Researcher: The target is an antibiotic biosynthesis monooxygenase from Micromonosporaceae: MAFIQIIEYQTDQPDAVQALADQMRSESEASGTAPRFTTLVRGKDRDKANSYVTIVEFPTYADAEASNDDPQVQAFAAAMQNLATAPPRFLNLDVIDRYPA

The starting antibody Fv is: VH: EVQLVESGPALVKPTQTLTLTCSFSGFSLSSGTVGASWIRQPPGKALEWLALIQILPDDDYITYSSSLKTRLTISKDTSKSQVVLTMTNMDPVDTATYYCARTKFRLLNGSYLFDLWGRGTLVTVSS VL: QPVLTQPPSASGTPGQRVTISCSGSSSNIGYYGVSWYQQVPGTAPKLLIYGNDKRLSGVPDRFSGSKSATSASLAISGLQSEDEADYYCAALDDSLGGGIVFGGGTKLTVL

A model of the two together, with the target as the first chain:
Amino acid sequence: MAFIQIIEYQTDQPDAVQALADQMRSESEASGTAPRFTTLVRGKDRDKANSYVTIVEFPTYADAEASNDDPQVQAFAAAMQNLATAPPRFLNLDVIDRYPA
Amino acid sequence: EVQLVESGPALVKPTQTLTLTCSFSGFSLSSGTVGASWIRQPPGKALEWLALIQILPDDDYITYSSSLKTRLTISKDTSKSQVVLTMTNMDPVDTATYYCARTKFRLLNGSYLFDLWGRGTLVTVSS
Amino acid sequence: QPVLTQPPSASGTPGQRVTISCSGSSSNIGYYGVSWYQQVPGTAPKLLIYGNDKRLSGVPDRFSGSKSATSASLAISGLQSEDEADYYCAALDDSLGGGIVFGGGTKLTVL
Repeated sequence: MAFIQIIEYQTDQPDAVQALADQMRSESEASGTAPRFTTLVRGKDRDKANSYVTIVEFPTYADAEASNDDPQVQAFAAAMQNLATAPPRFLNLDVIDRYPA
Repeated sequence: EVQLVESGPALVKPTQTLTLTCSFSGFSLSSGTVGASWIRQPPGKALEWLALIQILPDDDYITYSSSLKTRLTISKDTSKSQVVLTMTNMDPVDTATYYCARTKFRLLNGSYLFDLWGRGTLVTVSS
Repeated sequence: QPVLTQPPSASGTPGQRVTISCSGSSSNIGYYGVSWYQQVPGTAPKLLIYGNDKRLSGVPDRFSGSKSATSASLAISGLQSEDEADYYCAALDDSLGGGIVFGGGTKLTVL
């Protein structure tokens, strides 16, 4: 069963967050390892200043658990704590329907 | 074998500054995914988290208990594999066993976990 | 201040199932994972459960955790005399600048 995590965060340094995300992607590509997630989308909230959302989908919850143990993901999570102005909020979802299939 | 050992004075006078050292062996503080916390426990009372440091390539992430943050400083000495807590203006109510604990952050749940603890060191603040 | 609330005590007889509750709020358990710690008197705490329901390696499967809305629960099935200890929940709290909060602890007595 597919799994989605939604991460709500605030930052006054969105360019630094983008650079951190780009660095993580570059390091993953250099190592030759495919990411465990199937989709990652980052959006800016249209109505709340400095507010952003990351939506990440994994093929299964087990893939999300394994991703949490990856050193690159751990480093990204730690660095994000310095860039967020408050602790991020997390929603963990089992996918019950999707369009297109 | 992975270990954490707390060291510091057993007795402190009111108004003095407490300095506690947590010595690490068997793992690296420079991994960027592992941190340390200080947690205290007054005799017969609940655990209270004090401070956390996560060591990162550029700037470490540090956070403190909001009620105590003006009295606390956490720092590292990676050459000695140590994390140090200072707590200023000690008072008899600060009498407690002080623990250091290895701290990991789980992005999946937005949570910290303390998966390895030292034995603790009792600090008595005498009036 | 946001506080995780646990019953101060719980009891059971060997073989029974007991549960220990941890009541929080949307500032902590509502958005953040819960961990559970066991402290045998005179010793340091040890981690049992993290991420709401994950057992640390080496923890017996008779320990289980769960979360619903802003509350969490630790369940101990097949209660044994060595389970007599203090139990603490903990979670991140995003009020007042962030930090980690512990519950007040529950003293479990095995009768």

Modeller: Every structure and outcome here comes from computation, not laboratory measurement.

Researcher: Numbering each chain sequentially, tell me what heavy T to I at position 33, D to E at 60 and Y to L at 61 do to affinity.

Modeller: They lower predicted affinity, so the parent sequence stays. In CDR-H1, I33 gains contact with target P71 and Q74. In CDR-H2, L61 still meets target Q81 and N82, but E60 drifts from N82, and heavy D59 loses its backbone hydrogen bond there. That loosening may matter, though no single change can be blamed.

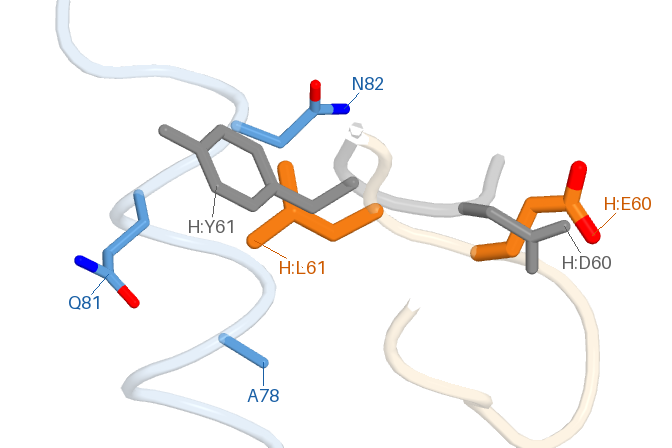
Heavy Y to L at position 61 and D to E at 60 near target A78, Q81 and N82, with old side chains gray, new ones orange and target residues blue. These views use one predicted model apiece and draw its polar contacts as dashes; some don't hold up in repeat predictions, and the text doesn't count them.

Researcher: Is binding lost with light Y to W at position 32?

Modeller: Yes, predicted binding declines, and we keep tyrosine. This CDR-L1 residue hydrogen-bonds to the backbone of target P87 and P88 and rests against P88, R89 and F90. Tryptophan covers the prolines and F90 but gives up the bonds and R89, suggesting that tyrosine's hydroxyl matters more than a larger ring.

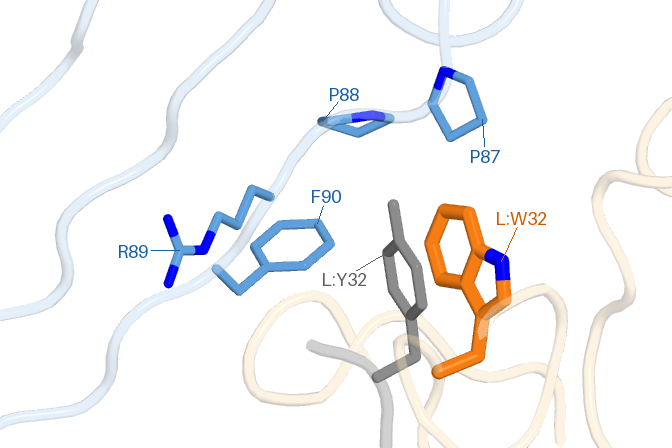
Light Y to W at position 32, with target P87, P88, R89 and F90.

Researcher: What happens to binding with heavy R to Y at position 106?

Modeller: It likely goes up, and this becomes the parent sequence. In CDR-H3, arginine only leans on target N68. Tyrosine keeps that contact and hydrogen-bonds to target Y61 and E65, so its rigid, polar-tipped ring may suit this helix better. Heavy F105 also gains a backbone bond to target Q74, although heavy D59 loses its bond to N82.

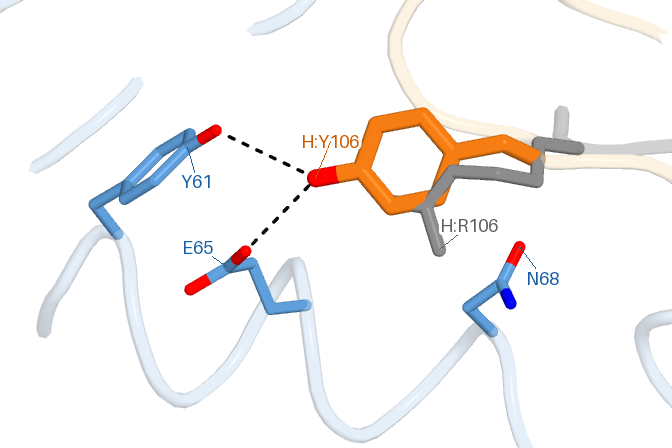
Heavy R to Y at position 106, with target Y61, E65 and N68.

Researcher: Do heavy L to W at position 56, D to N at 58 and G to R at 110 cost us anything?

Modeller: Yes, predicted binding falls sharply, so they are dropped. In the parent sequence, L56 of CDR-H2 lies against target A75 and A78, D58 skims Q23, and G110 of CDR-H3 skims F90. The variant has no reliable placement, so its contacts can't be read. Crowding by tryptophan or arginine is only a guess.

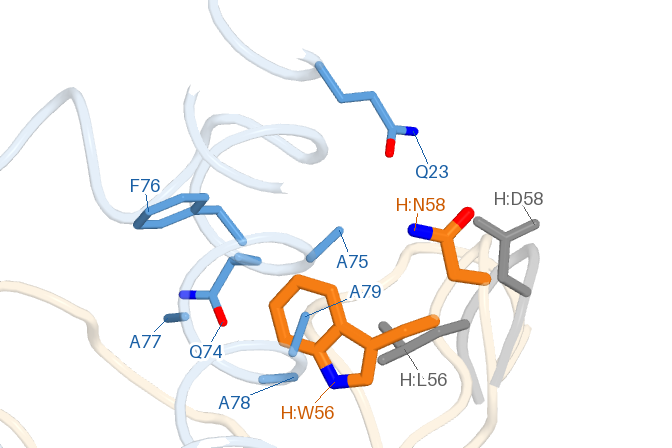
Heavy L to W at position 56 and D to N at 58, overlaid on the parent pose, with target Q23 and Q74 through A79.

Researcher: So if I introduce heavy L to V at position 107, does binding go down?

Modeller: No, it is predicted to go up, and valine joins the parent sequence. This CDR-H3 residue keeps its backbone bond to target N68 and its contacts with N68 and V73, while leaving Q74. A shorter side chain may sit more easily between these helices. The contacts don't fully explain the gain, since heavy Y106 and Y112 lose hydrogen bonds to target Y61 and Q81, respectively.

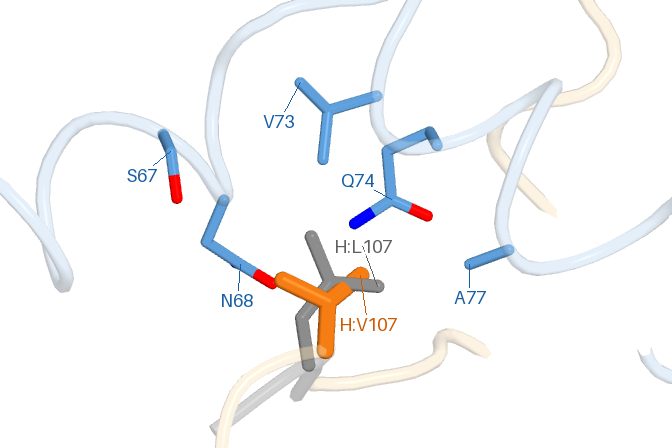
Heavy L to V at position 107, with target S67, N68, V73, Q74 and A77.

Researcher: How does heavy Y to A at position 112 look, with light Y to K at 31 and D to T at 94?

Modeller: Very poor; modelled binding deteriorates greatly, and none is kept. Light T94, in CDR-L3, cannot make aspartate's salt bridge to target R89. Light K31 trades target R89 and L91 for P87, heavy A112 loses a faint contact with Q81, and the antibody shifts. Removing a negative charge and adding a positive one near R89 is plausibly unfavorable.

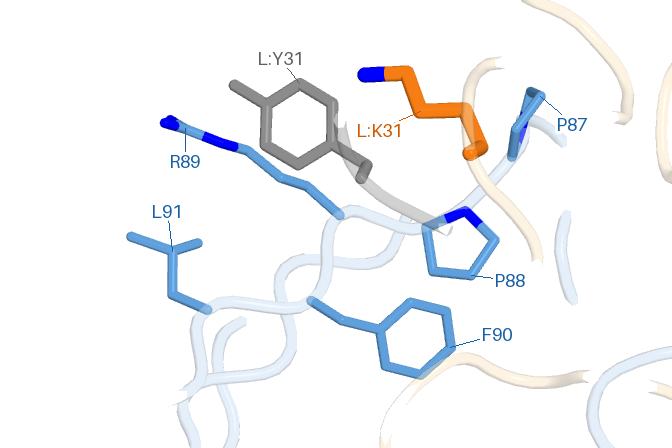
Light Y to K at position 31, with target P87 through L91.

Researcher: Tell me what heavy Y to S at position 61, L to W at 108 and N to F at 109 do to affinity.

Modeller: They greatly lower predicted affinity, so the parent sequence stands. S61 hydrogen-bonds to target A78 and Q81, but loses tyrosine's broad contact with Q81 and N82. In CDR-H3, W108 keeps the backbone bond to target Q5 but loses the one to N92, along with contacts to target Y61 and E65. F109 now rests against N92. The bulky rings may displace the loop, though the serine could also contribute.

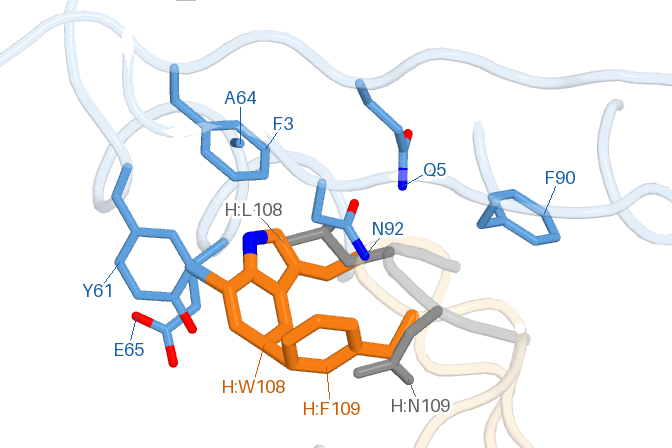
Heavy L to W at position 108 and N to F at 109, with target F3, Q5, Y61, A64, E65, F90 and N92.

Researcher: Is binding lost with light S to E at position 26?

Modeller: No, it's preserved in the prediction, but without a gain we keep serine. Either residue at this CDR-L1 position only grazes target R89, and glutamate forms no salt bridge.

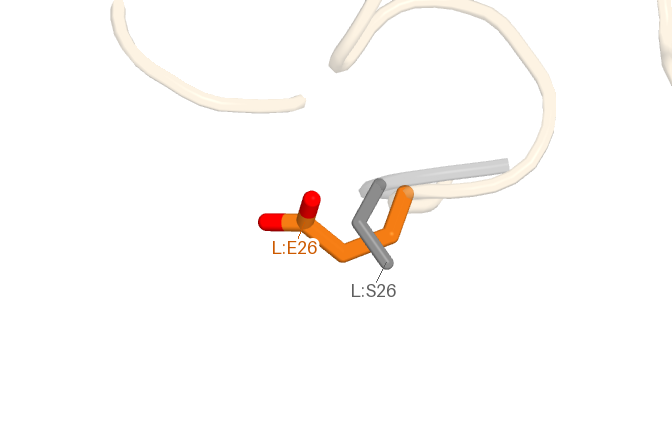
Light S to E at position 26, with no target residue close enough to draw.

Researcher: What happens to binding with heavy D to S at position 59?

Modeller: It likely stays put, and aspartate remains. In the current parent sequence, D59 only brushes target N82, so serine probably sacrifices little by losing touch.

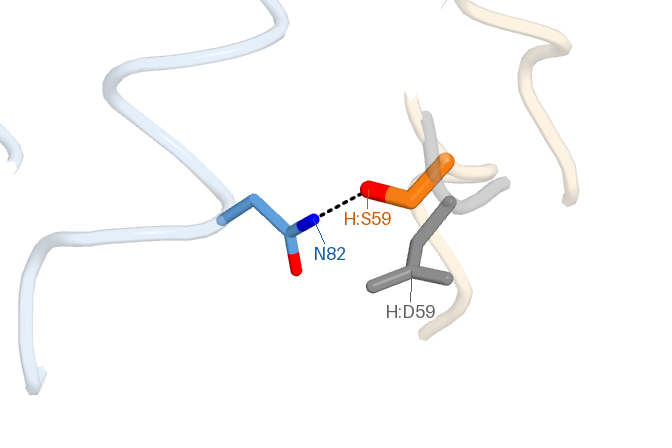
Heavy D to S at position 59, with target N82.

Researcher: Do heavy G to R at position 35, Q to S at 54 and L to V at 108 cost us anything?

Modeller: No, the design gains predicted binding, and all three enter the parent sequence. G35 in CDR-H1 had no lasting contact, and Q54 in CDR-H2 only skimmed target A78. Now R35 and S54 both hydrogen-bond to target Q81, as does heavy Y112. V108 leaves target A64 and E65 but keeps its Y61 contact and backbone bonds to Q5 and N92. Satisfying Q81's amide may help, though the changes can't be credited separately.

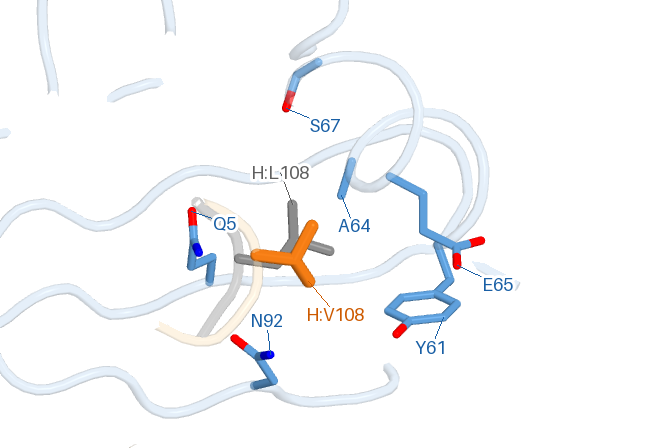
Heavy L to V at position 108, with target Q5, Y61, A64, E65, S67 and N92.

Researcher: So if I introduce light L to F at position 92, does binding go down?

Modeller: No, it holds steady in the prediction, and we retain leucine. Both hydrophobic side chains reach target P87 from CDR-L3. Light Y32 loses its hold on P87, apparently at little net cost, while keeping its bond to P88.

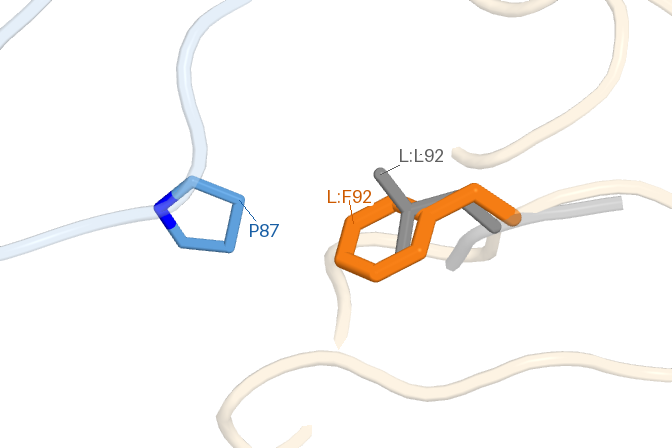
Light L to F at position 92, with target P87.

Researcher: How does heavy D to E at position 59 look, with light Y to F at 31 and Y to I at 32?

Modeller: Very poor; predicted binding drops steeply, so we discard them. Heavy E59 keeps the backbone bond to target N82 that D59 had regained, and light F31 keeps R89 and adds P87. Light I32, lacking both ring and hydroxyl, loses tyrosine's whole grip on target P87 through F90. That is the likeliest cause, consistent with the tryptophan result.

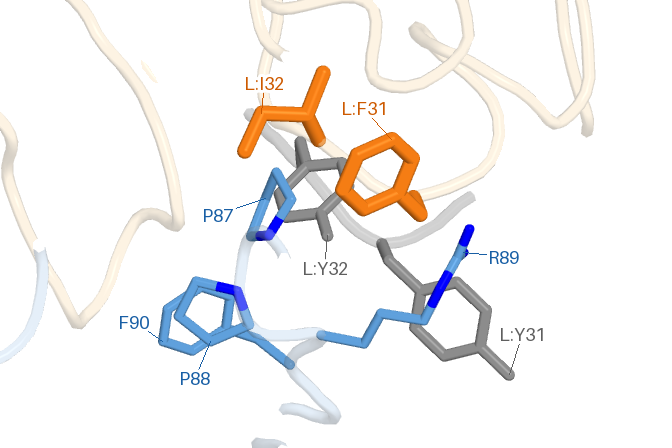
Light Y to I at position 32 and Y to F at 31, with target P87 through F90.

Researcher: Tell me what heavy L to V at position 52 and G to S at 110, with light D to N at 94, do to affinity.

Modeller: They lower computed affinity and aren't carried forward. Heavy V52 stays marginal to target Q81, and S110 moves closer to F90. Light N94 still meets target P87 but, being neutral, loses the R89 salt bridge. Both designs removing that charge fare worse, which suggests it matters, though neither isolates it.

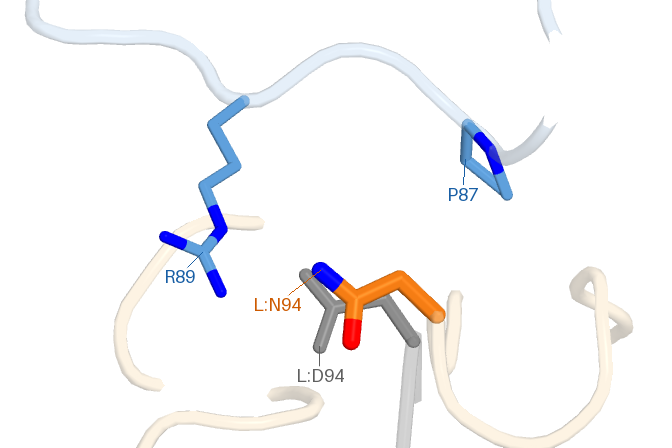
Light D to N at position 94, with target P87 and R89.

Researcher: Is binding lost with heavy T to V at position 33?

Modeller: No, predicted binding is preserved, and threonine stays. The two similarly shaped residues both rest against target A78, so the hydroxyl seems dispensable.

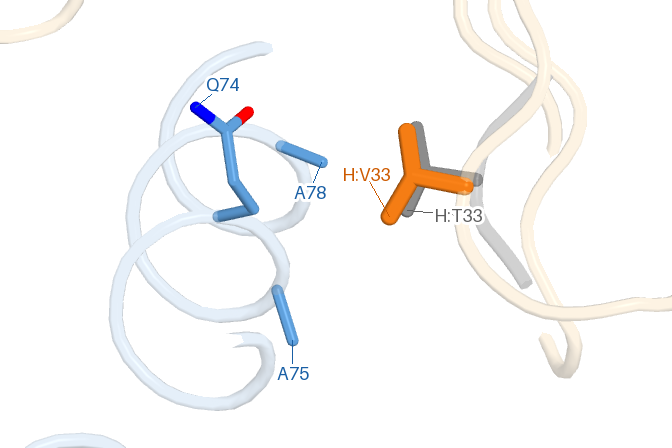
Heavy T to V at position 33, with target Q74, A75 and A78.

Researcher: What happens to binding with light S to L at position 26?

Modeller: It likely stays put, so the parent sequence is unchanged. Leucine gives up serine's faint contact with target R89. As with glutamate, the position seems too peripheral to matter.

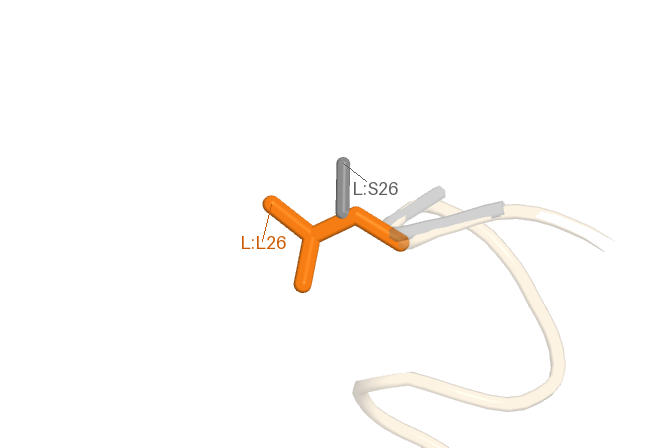
Light S to L at position 26, with no target residue close enough to draw.

Researcher: Which design is best overall?

Modeller: The one carrying heavy R35, S54, Y106, V107 and V108, with the light chain unchanged. It has a confidently modelled interface and is predicted to bind far better than the start: VH: EVQLVESGPALVKPTQTLTLTCSFSGFSLSSGTVRASWIRQPPGKALEWLALISILPDDDYITYSSSLKTRLTISKDTSKSQVVLTMTNMDPVDTATYYCARTKFYVVNGSYLFDLWGRGTLVTVSS VL: QPVLTQPPSASGTPGQRVTISCSGSSSNIGYYGVSWYQQVPGTAPKLLIYGNDKRLSGVPDRFSGSKSATSASLAISGLQSEDEADYYCAALDDSLGGGIVFGGGTKLTVL

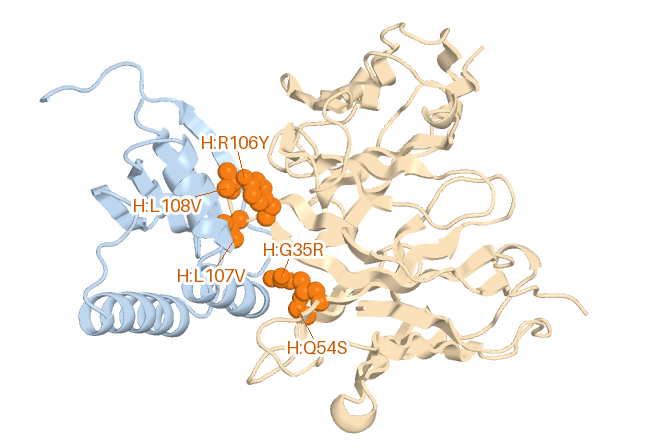
The final complex, with the target pale blue, the antibody pale orange and changed side chains as orange spheres.

Researcher: What does this target want from a binder?

Modeller: The predictions favor tyrosine at heavy 106 beside target N68, and compact hydrophobic residues at 107 and 108, whose backbone bonds to target Q5, N68 and N92. They favor hydrogen-bonding partners for target Q81 at heavy 35, 54 and 112. Heavy L56, Y61 and F105 cover the same target helix with hydrophobic or aromatic surfaces.

On the light chain, they favor tyrosine at 32 against target P87 through F90, and a negative charge at 94 facing R89. Light Y31 also rests against R89, and light K54 pairs with target E65. Light 26 and 92 and heavy 33 and 59 tolerate the single changes tried.

Avoid replacing light Y32 or neutralizing light D94. Be wary of added bulk at heavy 56 and 108 through 110, although that evidence comes only from combined changes.